The target was the redox-active protein with a C_GCAxxG_C_C motif from Eubacteriales.

Target sequence: MIDYETIARGNHRSGMNCAMAVYDALGMNNPNKTAAPRPRENGGMCGAVLAAEQTIRELGGTDEDIAEFERRFIEKHKYLKCGELRGFLSGKCNDYVGTAAAIVGQMGIIE

Starting minibinder: SYQRLVNRVLAVLRSGLPPAVKIRRHEALIAETEREARRLKDGKYWDLAADIDFLVMKLEAQQ

Modelled complex:
Amino acid sequence: MIDYETIARGNHRSGMNCAMAVYDALGMNNPNKTAAPRPRENGGMCGAVLAAEQTIRELGGTDEDIAEFERRFIEKHKYLKCGELRGFLSGKCNDYVGTAAAIVGQMGIIE
Amino acid sequence: SYQRLVNRVLAVLRSGLPPAVKIRRHEALIAETEREARRLKDGKYWDLAADIDFLVMKLEAQQ
């Protein structure tokens, strides 16, 4: 079984933004689609969450799959938005990156 | 380095400057932080840029 969490956390530590770290770990292509996400452009949503949800849709996932992803993410981290997730300057984004990749990997939608 | 950027963000946040000025200062810090993220290849700088962007979002909502 591929350890998507470890890969995504490593991607982020090596200099990828949250969205790219998740996309790359899940085998999604094209880093140009993952320019560093800006909360102002996406309603404050965490970039790791956004990348995971986009991956689910690209793999043919439904709104129900998105809701299940969000349920699992909230169960672990309580929120979906940057300011709600970590408090300002908490340094927890690597954990969110790891969790987002892990949940998508556990959903059984990746080849 | 990272802590110097954080300190500059906090200085703007805690200042008595008008919100529009705070927004401009934070936007400059976002750009600088993203340049550092590319130069240093460390994801925590991307995280900081996103945190600053979230502060701007909050300031804009208060106007």

All structures and binding changes described here were computed predictions, not measurements.

The first variant, D47E in helix 3, left predicted binding about the same. The binder's Asp47 had hydrogen-bonded to target His12 and touched Cys93. The longer glutamate formed a salt bridge with target Arg86 and hydrogen bonds to the backbone of Gly91, Lys92 and Cys93. Losing two bonds to His12, one from binder Gly43, may have offset these gains. The starting design remained the baseline, the best design so far.

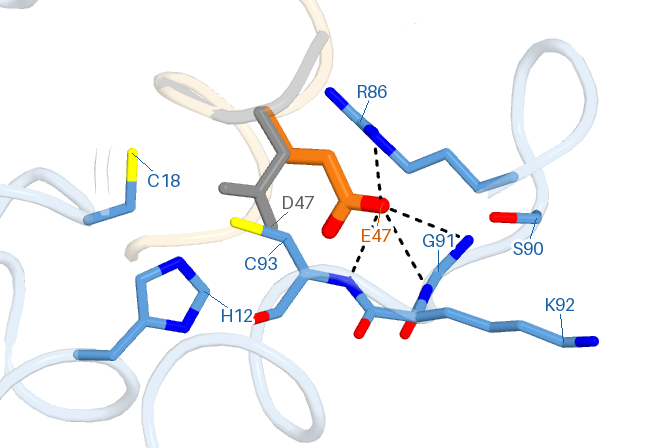
D47E near target His12, Arg86 and Cys93, with the old side chain gray, the new one orange and target residues blue. Each close-up shows one of several predicted models, with close polar atoms joined by dashes; the description keeps to bonds found in a majority of the models.

Combining K41R, F54N and V56I weakened the modelled interaction. In the baseline, loop residue Lys41 shared a backbone hydrogen bond with target Gly15. On helix 3, Phe54 lay against target Pro39, Gly44 and Gly83, and Val56 against Arg40. The variant could not be placed reliably, and no single swap could be blamed.

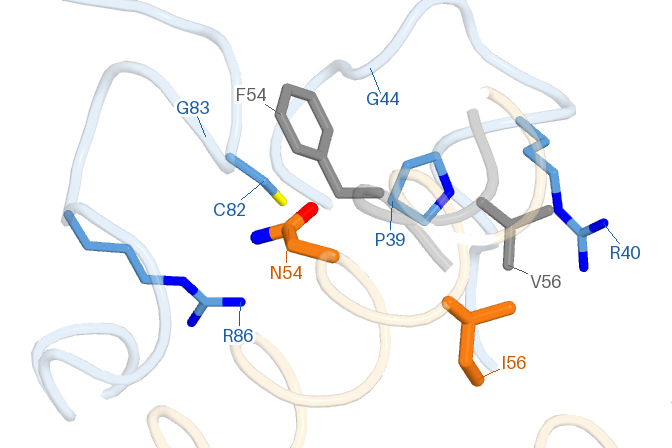
F54N and V56I laid onto the baseline pose, near target Pro39, Arg40 and Gly83.

G43P, at the start of helix 3, underperformed in silico. The backbone of binder Gly43 had made two hydrogen bonds with target His12. Proline lacks an amide hydrogen and restricts the backbone, which may have disrupted that arrangement, although no dependable pose emerged to confirm it.

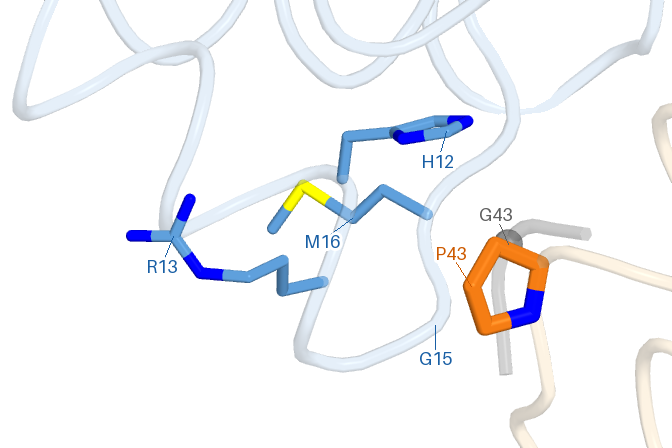
G43P beside target His12, Arg13 and Gly15.

With F54N alone, predicted binding was weaker and the binder's placement uncertain. A small polar amide probably could not replace the ring's packing against target Pro39, Gly44 and Gly83, on which this baseline seemed to rely.

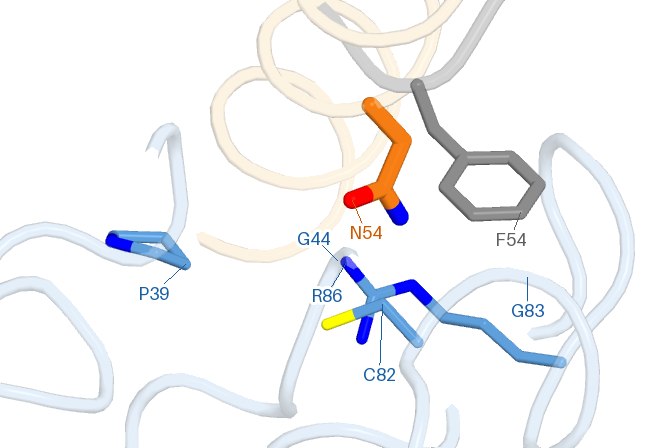
F54N among target Pro39, Gly44 and Gly83.

A variant carrying A31E, G43P and A50L outperformed the baseline by a wide margin in silico. In helix 3, Ala50 had reached only target Pro39, whereas leucine also met Cys82 and Arg86. Pro43 rested on target Arg13 in place of glycine's bonds to His12, and Glu31 in helix 2 grazed target Arg38, where alanine had made no steady contact. Elsewhere, binder Glu27, Ile30 and Trp46 gained packing, while Val6 lost target Leu89 and Asp47 shifted from target His12 and Cys93 to Arg86.

Leucine filling spare space was a plausible explanation, but its effect was not isolated. All three swaps entered the new baseline, including the proline that had been unfavorable alone.

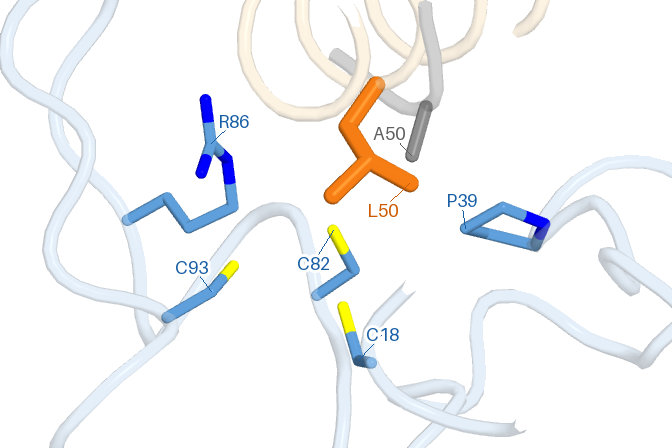
A50L with target Pro39, Cys82 and Arg86.

The modelled interaction became far weaker with W46I in helix 3. The binder's tryptophan had hydrogen-bonded to the backbone of target Gly15 and spread across Met16, Asn17 and Ala36. Isoleucine has neither a broad ring nor a side-chain hydrogen-bond donor, which likely explained why no convincing complex was predicted.

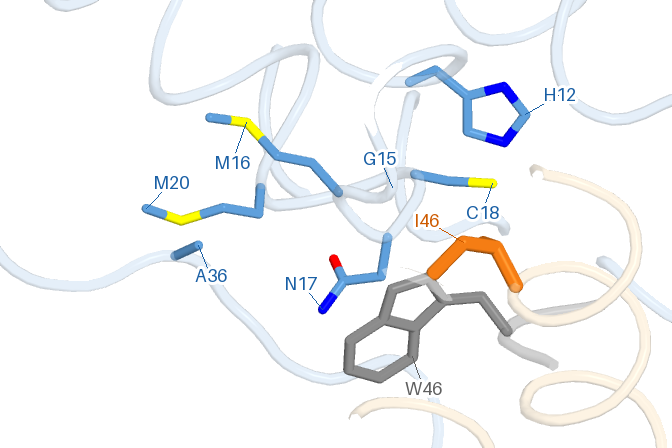
W46I near target Gly15, Met16, Asn17 and Ala36.

D47E, made on the current baseline, strengthened predicted binding and was carried forward. Asp47 already held target Arg86 through a salt bridge and a backbone hydrogen bond. Glutamate kept both, and its extra methylene apparently let it reach target Gly91 and Cys93 and bond to the latter's backbone. Binder Val6 and Leu10 also regained target Leu89 and Phe88, respectively. The swap may have helped this time because the His12 bonds it had previously cost were already gone.

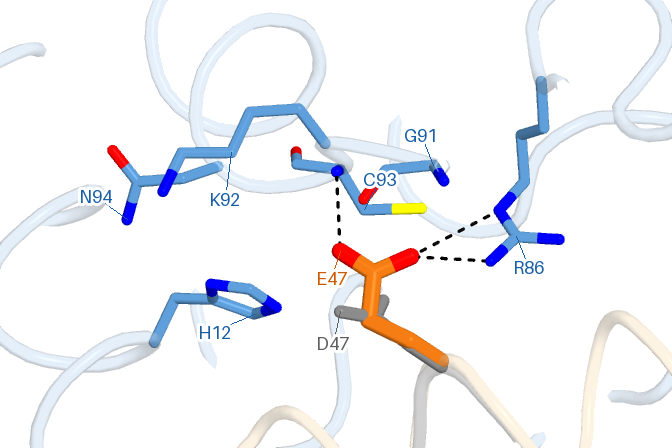
D47E alongside target Arg86, Gly91 and Cys93.

The loop swap K41R made little difference in silico and was not kept. Lysine had only brushed target Arg13, Ser14 and Gly15, and arginine skimmed the last two. Exchanging positive side chains at so loose a contact presumably changed little.

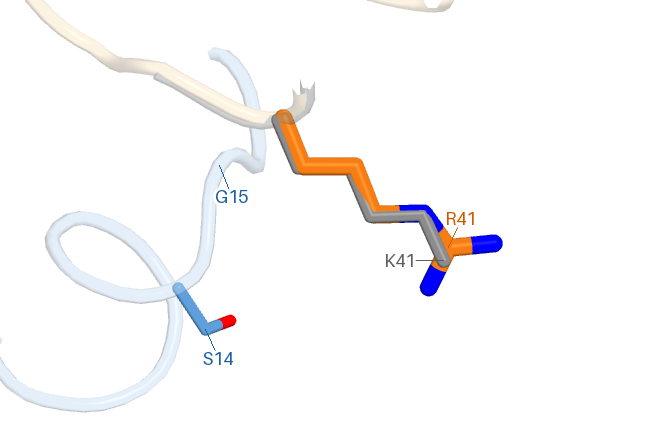
K41R next to target Ser14 and Gly15.

Predicted binding also held level with K44R in helix 3. Neither side chain engaged the target steadily, and the baseline kept its lysine.

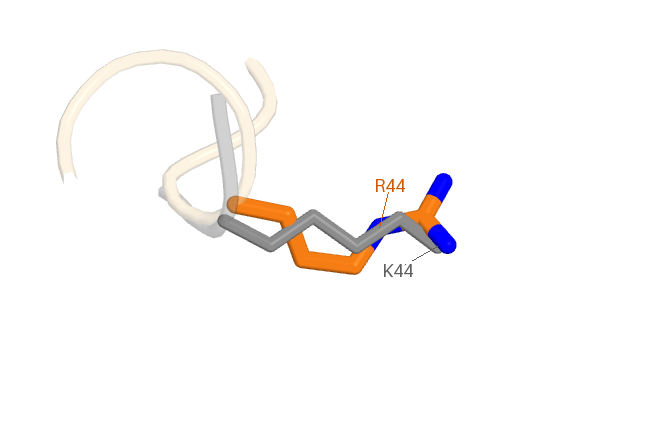
K44R, with no target residue close enough to draw.

L13K in helix 1 left the modelled interaction essentially unchanged. Leucine had made no lasting contact, while lysine lay against target Phe88. Lysine's hydrocarbon stem can pack against an aromatic ring, but the added contact brought no evident benefit, and the swap was dropped.

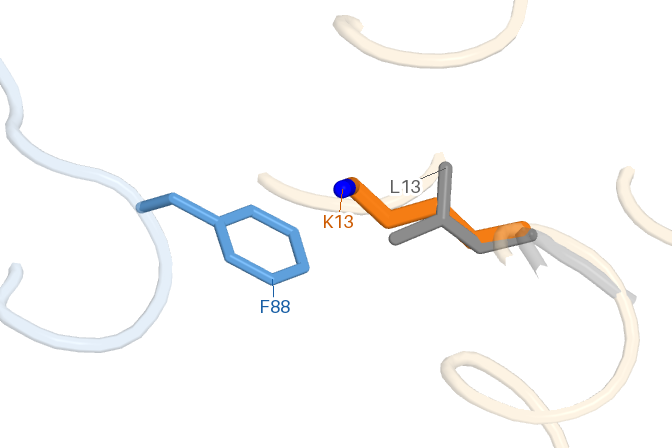
L13K beside target Phe88.

Together, E27D, P43K and E47D made predicted binding much weaker. In helix 2, Asp27 kept the salt bridge to target Arg40 but lost glutamate's packing. Lys43 touched target His12 as well as Arg13. Asp47 retained only its backbone bond to target Arg86, giving up the salt bridge and the contacts with Gly91 and Cys93. Binder Trp46 gained target Met20, while Val6 lost target Leu89. Shortening residue 47 was a likely contributor, though the three effects could not be separated.

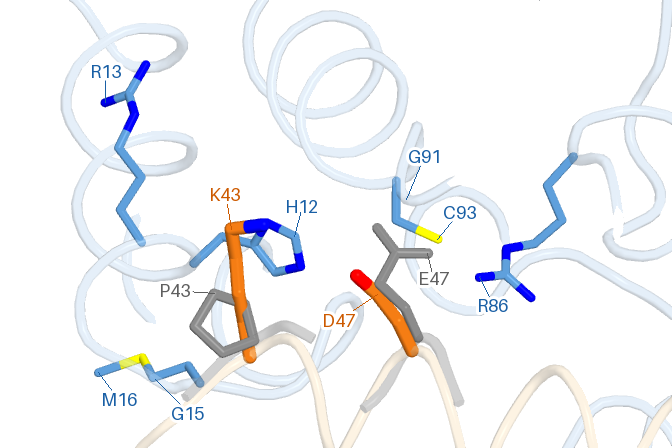
E47D and P43K near target His12, Arg13, Arg86 and Cys93.

When F54N was repeated, the variant roughly matched the baseline in silico and was not adopted. Here Phe54 contacted only target Gly83, and asparagine lightly touched Pro39, Cys82 and Gly83. Binder Glu47 moved its hydrogen bonding from the backbone of target Cys93 to Gly91 and Lys92, while binder Leu50 and Asp51 each lost some packing. The ring may have mattered less than before because binder Leu50 and Met57 now covered target Pro39.

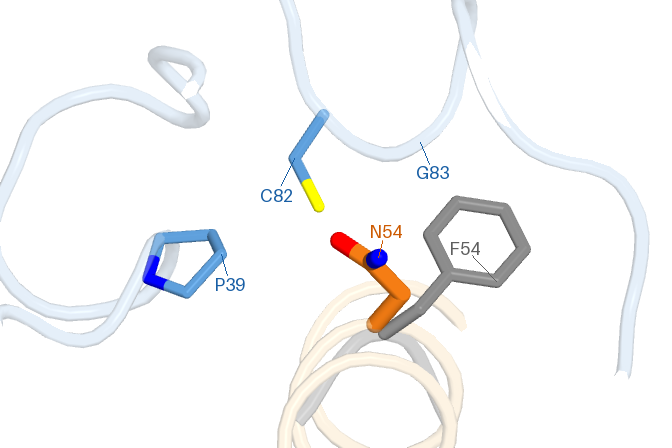
F54N with target Pro39, Cys82 and Gly83.

L50W sharply weakened the modelled interaction, leaving no trustworthy pose. Leucine had fitted between target Pro39, Cys82 and Arg86, and the rigid indole was probably too large for that space.

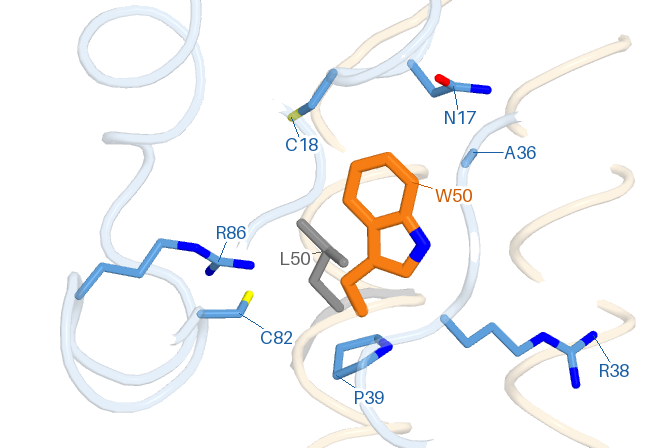
L50W among target Cys18, Pro39, Cys82 and Arg86.

The variant with R38T, W46Q and D51V greatly underperformed in silico and could not be positioned with confidence. The binder's own Arg38, in helix 2, had bonded to the backbone of target Thr34, and Trp46 had covered the target patch around Met16. Asp51 in helix 3 had paired with target Arg86, touched Phe88 and Leu89, and bonded to the Leu89 backbone. The swaps removed reach, an aromatic surface and a negative charge at once, and any of these could have mattered.

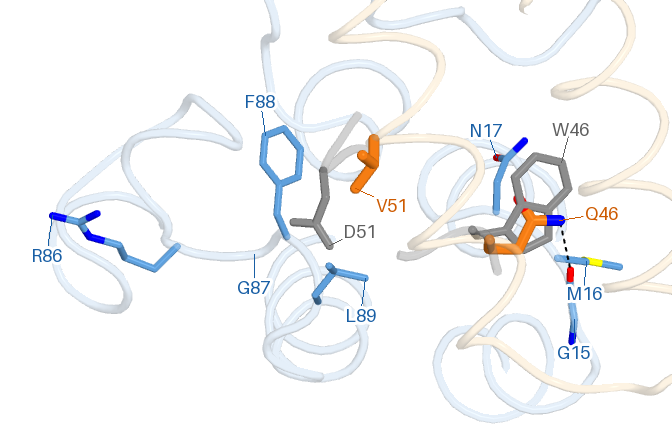
W46Q and D51V near target Gly15, Met16, Arg86 and Leu89.

Predicted binding fell steeply with E47N. The binder's backbone bond to target Arg86 survived, but the salt bridge and the contacts with target Gly91 and Cys93 disappeared, and binder Val6 lost target Leu89. Asparagine is both shorter than glutamate and neutral, suggesting that this site rewarded reach and charge together.

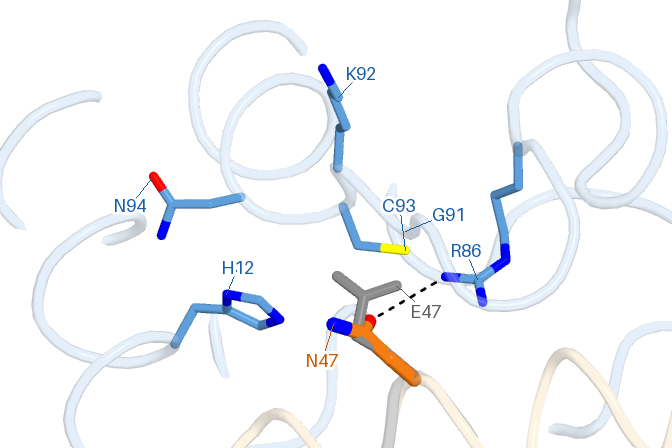
E47N beside target Arg86, Gly91 and Cys93.

With E31P, L50F and M57V, the modelled interaction was far weaker and no reliable pose was found. In the baseline, Glu31 had only grazed target Arg38, Leu50 had sat between target Pro39, Cys82 and Arg86, and Met57 in helix 3 had lain along target Pro39, Arg40 and Gly44. Proline could have distorted helix 2, phenylalanine could have crowded its site, or valine could have been too short.

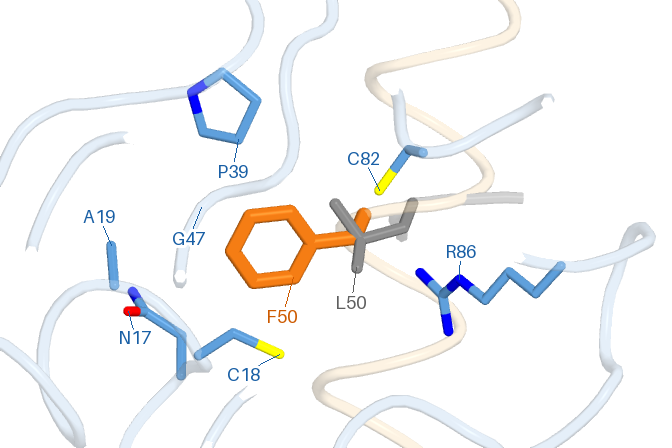
L50F near target Cys18, Pro39, Cys82 and Arg86.

The best design overall carried A31E, G43P, D47E and A50L, and its predicted binding was far stronger than that of the starting design.

Final sequence: SYQRLVNRVLAVLRSGLPPAVKIRRHEALIEETEREARRLKDPKYWELALDIDFLVMKLEAQQ

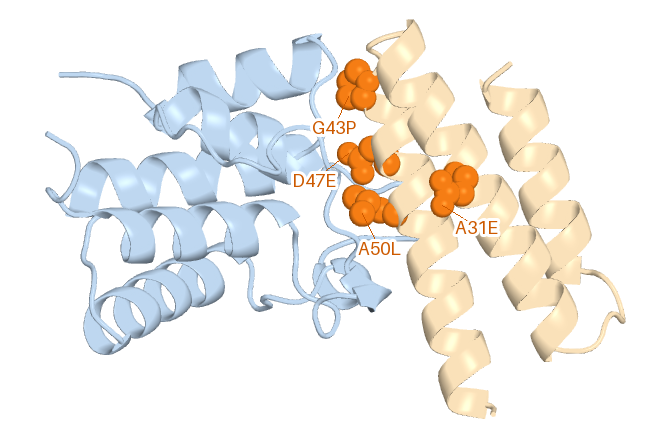
The final complex, with the target pale blue, the binder pale orange and the A31E, G43P, D47E and A50L side chains as orange spheres.

The predictions favored an interface carried by binder helix 3. They preferred tryptophan at 46 against target Gly15 to Asn17, glutamate at 47 spanning target Arg86 and Cys93, and a medium hydrophobic side chain at 50 between target Pro39 and Cys82, though leucine's benefit was seen only together with Glu31 and Pro43. Acidic binder residues also met the target's arginines: Asp51 with Arg86, Glu27 and Glu60 with Arg40, and Glu34 with Arg38. None of those four was changed alone, nor were binder Val6, Leu10 and Leu55, which supplied hydrophobic packing at target Phe88 and Leu89.

Binder positions 13, 41 and 44 tolerated the single swaps tried, as did 54 once the rest of the interface had improved. The predictions disfavored removing the ring at 46, shorter or neutral side chains at 47, and bulky aromatics at 50.